The target is a CSD domain-containing protein from Bacillota.

Target sequence: MHNFLPIKEEVLMEHGTVKWFNAEKGYGFITREDGSDVFVHFSAIQGDGYKTLEEGQGVTFDVEQSDRGPQAVNVVKD

Starting binder sequence: SNMTPEEIRRLYRRLKKERLKEMSRDLFALYRRKGMSPAEARREIAKARKLLIQYLEGEKREMLEAAREAERQ

Co-folded model of the target and the binder:
Amino acid sequence: MHNFLPIKEEVLMEHGTVKWFNAEKGYGFITREDGSDVFVHFSAIQGDGYKTLEEGQGVTFDVEQSDRGPQAVNVVKD
Amino acid sequence: SNMTPEEIRRLYRRLKKERLKEMSRDLFALYRRKGMSPAEARREIAKARKLLIQYLEGEKREMLEAAREAERQ
């Protein structure tokens, strides 16, 4: 068993653009690079500020498959 | 407090109706502002409706499972 790990491991997330977000209800859609949309709930938004997104906002995120369908998670505003 | 399965089903029937109406209105206005024809806008909204329905149905299933487990306790 080797005693060391790679110095760096790159993790590639998706980039996209917020299509629409309802701040009152806390959900919306992000357009992915392939042109499809993915659902986002406000609880997936990272950071210390308000848990809202605005139309046209660039974001970086992962897509998680779940029993509620595909969802954007770990959403960071660019 | 615990909701019964019947109360959960009634809640989600109402939420789905209200959320789909609100989303469709907002997306239609957005797509029209971007120059999309009414027919194109409606086609794109149909895709968004599927995603929202999938989310709400999954959330409902989770709540119903929890409620049915509580009834067995």
């Amino acid at each position: 068993m080797h005693n060391f790990l790679p110095i760096k491991e790159e993790v590639l997330m998706e980039h996209g653009t917020v299509k629409w977000f309802n701040a009152e209800k806390g959900y919306g859609f992000i357009t992915r690079e392939d042109g499809s949309d993915v659902f986002v709930h406000f609880s997936a938004i990272q950071g210390d500020g308000y848990k809202t997104l605005e139309e046209g906002q660039g974001v970086t995120f992962d897509v998680e498959q779940s029993d509620r369908g595909p969802q954007a998670v770990n959403v960071v505003k660019d | 407090s615990n909701m019964t399965p019947e109360e959960i089903r009634r809640l989600y029937r109402r939420l789905k109706k209200e959320r789909l109406k609100e989303m469709s209105r907002d997306l239609f206005a957005l797509y029209r502002r971007k120059g999309m024809s009414p027919a194109e806008a409606r086609r794109e909204i149909a895709k968004a409706r599927k995603l929202l329905i999938q989310y709400l149905e999954g959330e409902k299933r989770e709540m119903l499972e929890a409620a049915r487990e509580a009834e067995r306790q």

Structures and outcomes alike are computer predictions, with binding judged by a model's score and never measured.

What happens when the binder's second helix takes the replacements A48->K/L51->M?

Result: The mutant is predicted to bind far more tightly and becomes the best design so far. A48 touches only target F29, whereas K48 also reaches target D37 and forms a salt bridge, despite lying near target K19. M51 keeps leucine's contact with target F29 and trades D37 for V38 and F39. Longer, flexible side chains probably cover these strands better, though neither replacement can be credited alone.

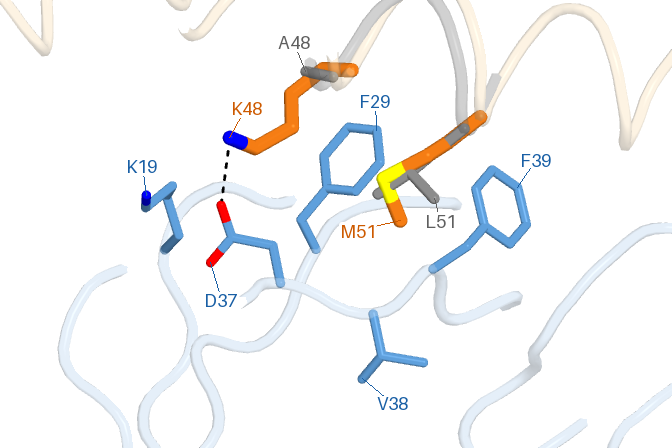
A48->K/L51->M with target K19, F29, D37, V38 and F39; old side chains are gray, new ones orange and target residues blue. These views use one predicted model apiece and draw its polar contacts as dashes; the description keeps to bonds found in a majority of the models.

With K48 and M51 carried forward, how does Y31->M/L52->P fare?

Result: It is predicted to be very damaging, and no reliable complex emerges. Methionine cannot reproduce the hydrogen bond from binder Y31 to target K19. Binder L52 rests against target Y27 and F39, and a proline there may also distort the second helix.

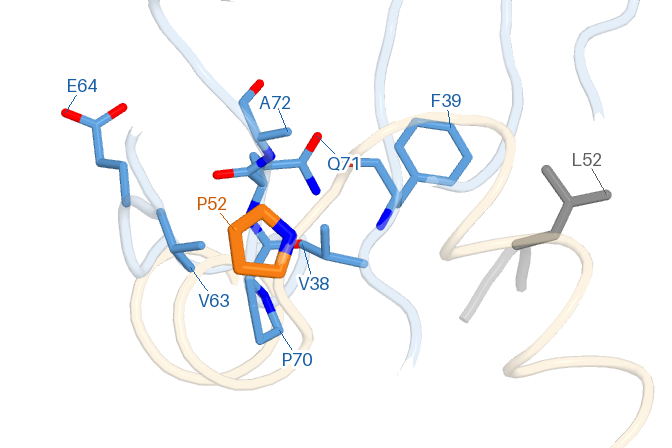
L52->P, overlaid on the earlier pose, with target V38, F39, V63, E64, P70, Q71 and A72.

What about L30->H/E62->R, one replacement in each helix?

Result: This mutant is far inferior by the score. H30 keeps leucine's contact with target E55 and adds W20, while R62 swaps a salt bridge with target R68 for one with D67, leaving it beside R68's like charge. Binder Y31 also loses target K19, and binder R33 loses target E55. These costs may outweigh the new contacts.

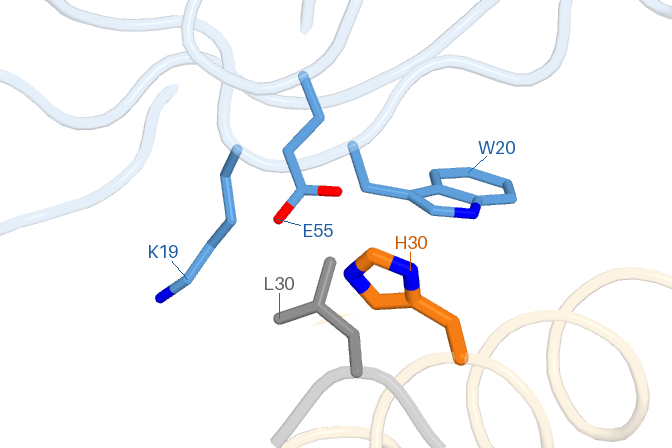
L30->H with target K19, W20 and E55.

What follows from placing alanine in both helices, with M23->A/K48->A?

Result: The pair is predicted to impair binding. Binder M23 spans target W20 and F29, but alanine reaches only W20. A48 still touches target F29 but gives up D37, and binder M51 slips off target F39. The short side chains seem to leave the aromatic surface less well covered.

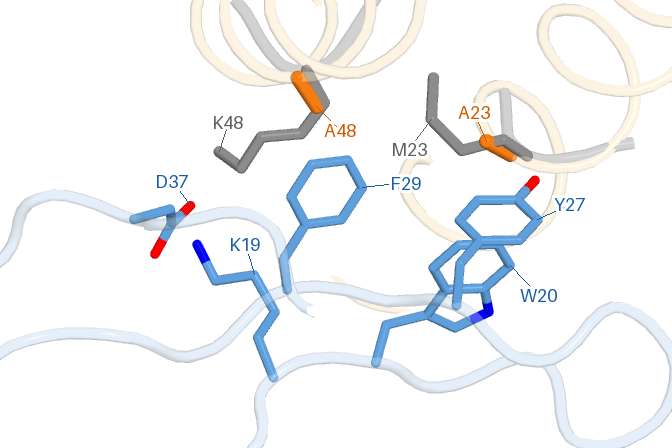
M23->A/K48->A with target K19, W20, Y27, F29 and D37.

How does the design respond when two polar residues turn hydrophobic, in D26->F/Q54->L?

Result: Predicted binding is much weaker, and the binder cannot be placed with confidence. In the best design so far, D26 lies against target W20, and Q54 against target R68 and G69. Phenylalanine may be too bulky, or leucine may suit that polar loop poorly, but neither idea can be confirmed here.

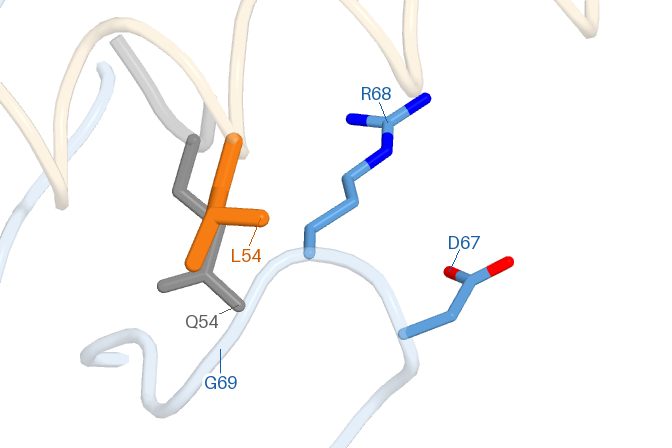
Q54->L with target D67, R68 and G69.

And if the second helix takes two aspartates, Q54->D/E59->D?

Result: They are predicted to be tolerated, with no clear change, and are not carried forward. D54 keeps glutamine's contact with target R68 but loses G69. D59 forms a salt bridge with R68, which E59 merely touches. That gain may offset losses elsewhere, including binder Y55's hydrogen bond to R68 and binder M51's contacts with target V38 and F39.

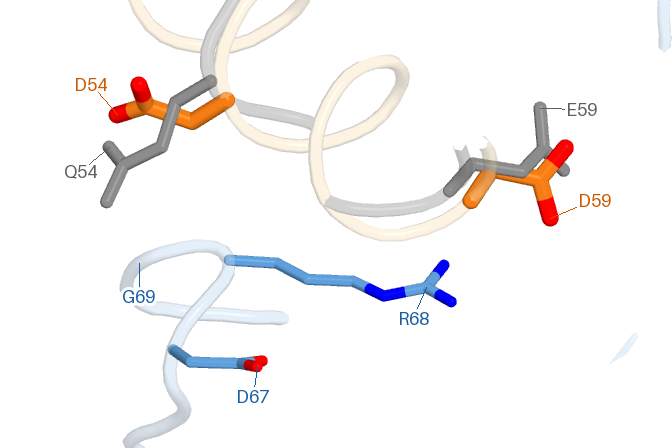
Q54->D/E59->D with target D67, R68 and G69.

What should we expect from L52->F/R61->V?

Result: The replacements are predicted to impair binding severely. F52 meets the same target residues as leucine, Y27 and F39, so its bulk brings no new partner. V61 loses arginine's salt bridge with target D67. Polar links from binder E22 to target K25 and from binder Y31 to target K19 also go, suggesting a disturbance that reaches the first helix.

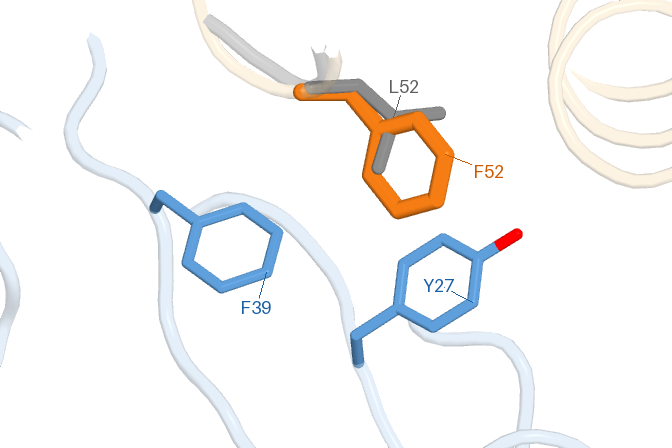
L52->F with target Y27 and F39.

How does E22->Q/L30->Y, both in the first helix, compare?

Result: It is far inferior by the score. Binder E22 hydrogen-bonds to target N22 and pairs with the charge of K25, while neutral glutamine only leans against K25. Y30 adds target K19 to leucine's contact with E55. The lost polar bonds are a plausible cause, although the larger ring may contribute.

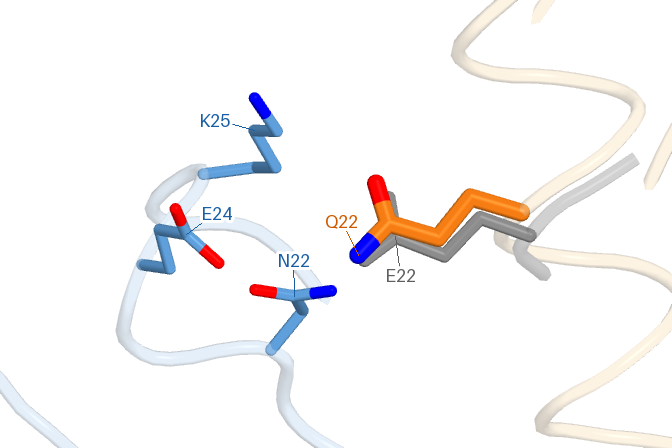
E22->Q with target N22, E24 and K25.

What if tyrosines stand in for two charged residues, in K34->Y/E62->Y?

Result: The mutant is predicted to bind much more weakly, and its position on the target is uncertain. Binder K34 forms a salt bridge with target E55, as binder E62 does with target R68. Uncharged tyrosine can supply neither, which may loosen the hold on these loops.

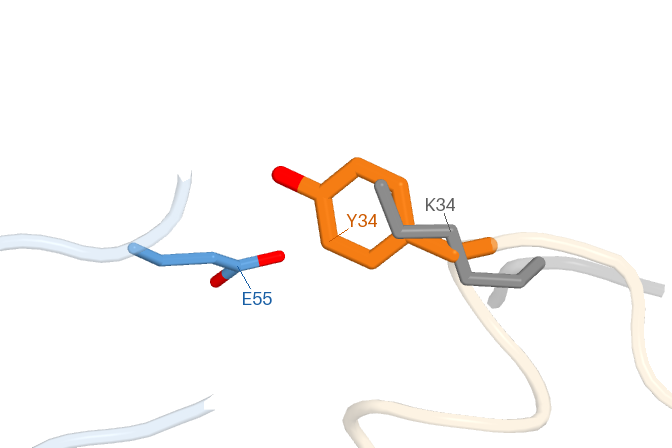
K34->Y, overlaid on the earlier pose, with target E55.

Where does M23->V/D26->L leave the design?

Result: It is predicted to be highly damaging, with no dependable bound structure. Both original residues lie against target W20, and binder M23 also reaches target F29. Valine is shorter and less suited to a helix, while leucine removes a charge, so either could upset the fit around the tryptophan.

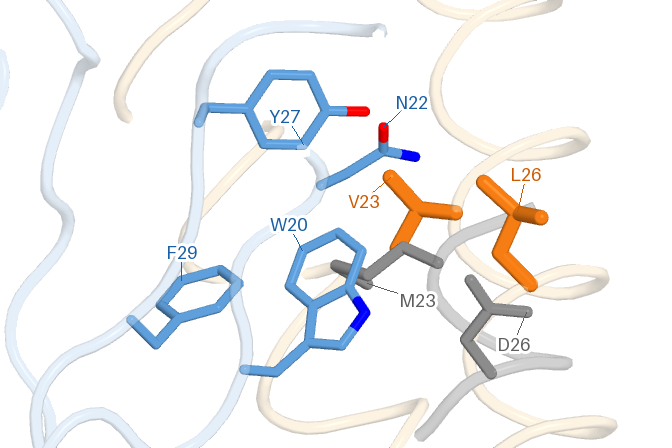
M23->V/D26->L with target W20, N22, Y27 and F29.

What is the effect of R19->L/E62->W?

Result: Predicted binding is about the same, so the best design so far stands. Binder R19 only grazes target K25 and Y27, and leucine settles against K25. W62 gives up glutamate's salt bridge and hardly reaches target R68, but binder E59 gains a bridge to it, perhaps compensating. Binder L30 and R33 also lose target E55 without an evident net cost.

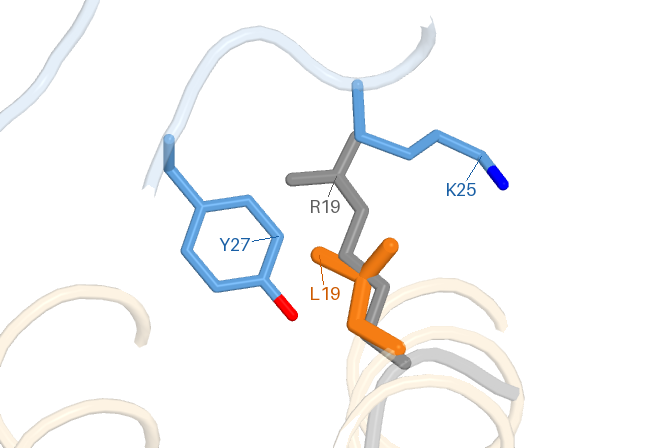
R19->L with target K25 and Y27.

What comes of K34->L/Y55->R?

Result: This pair is predicted to impair binding greatly, and it yields no trustworthy pose. Binder Y55 nestles among target F39, H41, R68 and Q71 and hydrogen-bonds to R68. Arginine would remove the ring and bring a positive charge near R68, while L34 cannot keep lysine's salt bridge with target E55. Either could be responsible.

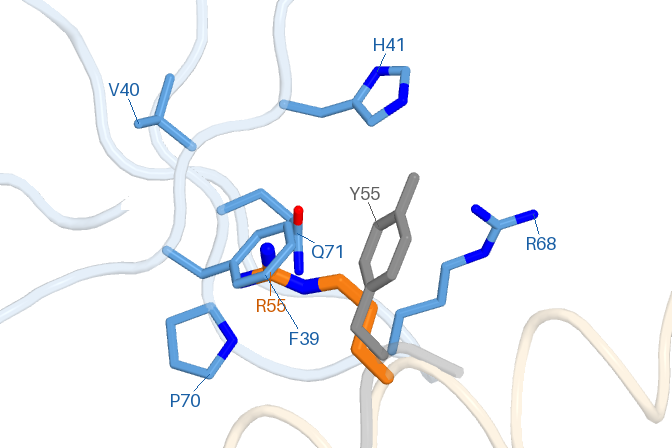
Y55->R, overlaid on the earlier pose, with target F39, V40, H41, R68, P70 and Q71.

How does K48->I/R61->N turn out?

Result: The mutant is inferior by the score. I48 retains lysine's contact with target F29 but no longer reaches D37. N61 has no lasting partner, whereas arginine pairs with target D67. Losing hold of these aspartates is a likely explanation, though their shares cannot be separated.

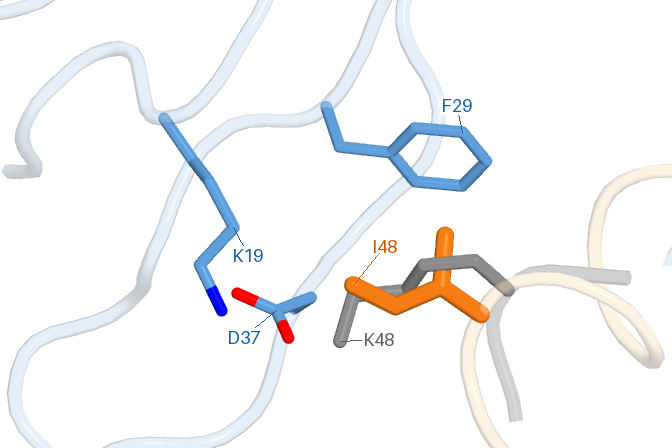
K48->I with target K19, F29 and D37.

Suppose one helix gains a tyrosine and the other gives one up, in L30->Y/Y55->V?

Result: Binding is predicted to be far weaker. V55 touches only target F39, losing the tyrosine's contacts with H41, R68 and Q71. Y30 again adds target K19 to E55, and binder E22 loses its salt bridge with target K25. Valine looks too small for its site, but both mutants containing Y30 fare badly, so it may share the blame.

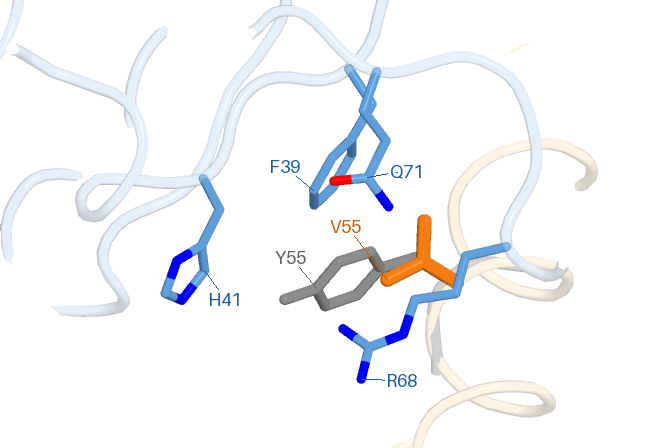
Y55->V with target F39, H41, R68 and Q71.

What does L52->F/E59->R do?

Result: It is predicted to be strongly damaging, leaving the binding arrangement unresolved. Binder E59 lies against target R68, where arginine would bring like charges together. Phenylalanine may also crowd target Y27 and F39, where leucine fits, which would agree with the earlier F52 mutant.

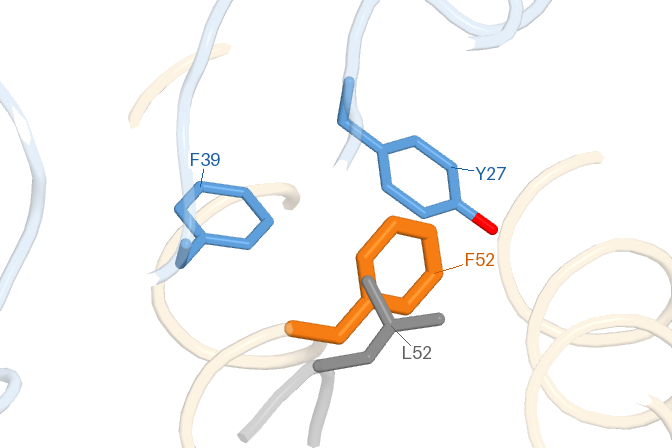
L52->F with target Y27 and F39.

What happens with two aromatic replacements in the first helix, L11->Y/R19->W?

Result: They are predicted to improve binding, and this mutant becomes the best design so far. Where arginine only brushes target K25 and Y27, W19 packs against both and makes a backbone hydrogen bond with Y27. Target R68 gains a backbone hydrogen bond with binder G58 and a salt bridge with E59, while losing its hydrogen bond with Y55. Binder position 11 has no persistent target contact before or after, so W19 is the likelier contributor, though it is not tested alone.

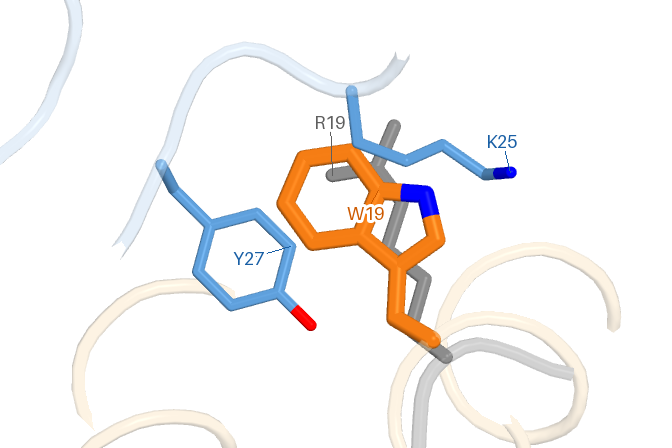
R19->W with target K25 and Y27.

With Y11 and W19 also carried forward, how does E22->R/L27->V fare?

Result: It is predicted to bind more weakly. R22 forms a salt bridge with target E24, relieving a like-charge pairing, but forfeits glutamate's bonds to N22 and K25. V27 touches target W20 as leucine does, yet binder D26 loses its hydrogen bond to that residue. As with glutamine at binder position 22, the links to N22 and K25 appear hard to replace.

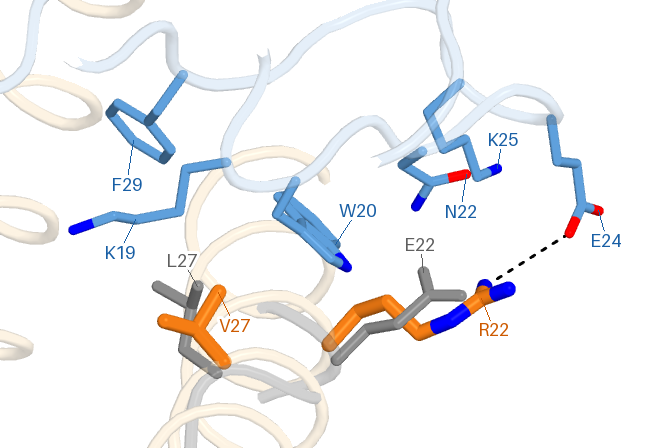
E22->R/L27->V with target K19, W20, N22, E24, K25 and F29.

What do we make of W19->M/K48->L?

Result: The pair is predicted to be tolerated, with binding roughly unchanged, and is not adopted. M19 preserves tryptophan's packing against target K25 and Y27, along with the backbone hydrogen bond. L48 loses the salt bridge but still touches target F29 and D37, and puts no positive charge near target K19. Since alanine and isoleucine both miss D37, reach may matter more than charge at binder position 48.

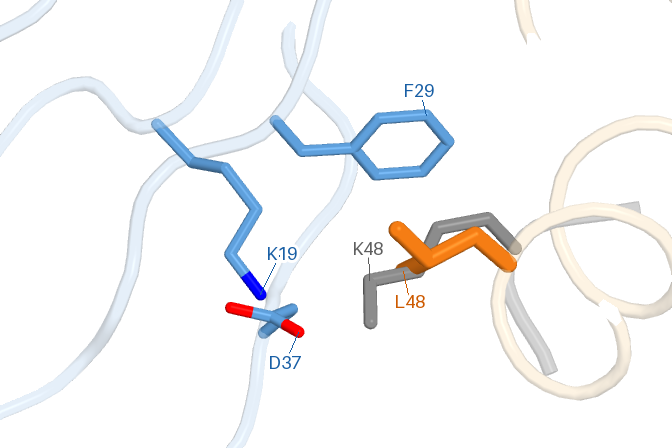
K48->L with target K19, F29 and D37.

The best design overall carries L11->Y/R19->W/A48->K/L51->M. It is predicted to bind far more tightly than the starting binder, with a confidently modelled interface.

Final binder sequence: SNMTPEEIRRYYRRLKKEWLKEMSRDLFALYRRKGMSPAEARREIAKKRKMLIQYLEGEKREMLEAAREAERQ

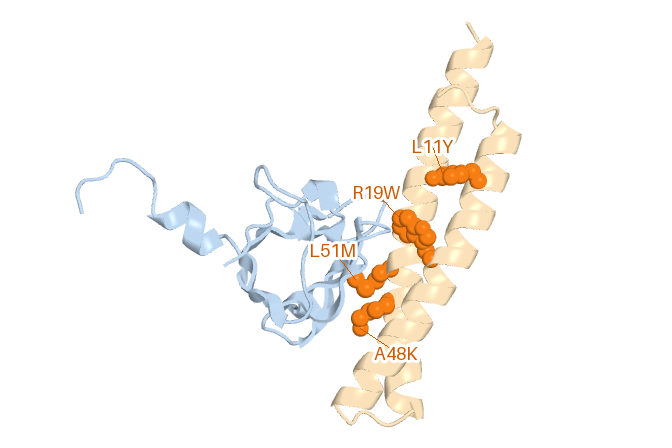
The whole final complex, with the target pale blue, the binder pale orange and side chains that differ from the start as orange spheres.

So what does this target want from a binder? Because the replacements come in pairs, preferences at single positions are inferences. The predictions favor covering the target's aromatic strand residues with side chains that are long enough to reach them. In the binder's first helix, that means tryptophan or methionine at 19 against target K25 and Y27, methionine at 23 across target W20 and F29, and D26 and L27 beside target W20. In the second, it means lysine or leucine at 48 spanning target F29 and D37, methionine at 51 and leucine at 52 against target F39, and tyrosine at 55 among target F39, H41 and R68.

Around this core, the predictions favor complementary polar groups: binder E22 for target N22 and K25, binder Y31 for target K19, binder R61 for target D67, and an acidic residue at 59 or 62 for target R68. They argue against shortening binder positions 23, 48 or 55 to alanine or valine, putting proline or phenylalanine at 52, placing rings at 30, making 26 or 34 hydrophobic, and giving up the existing charge at 22 or 61.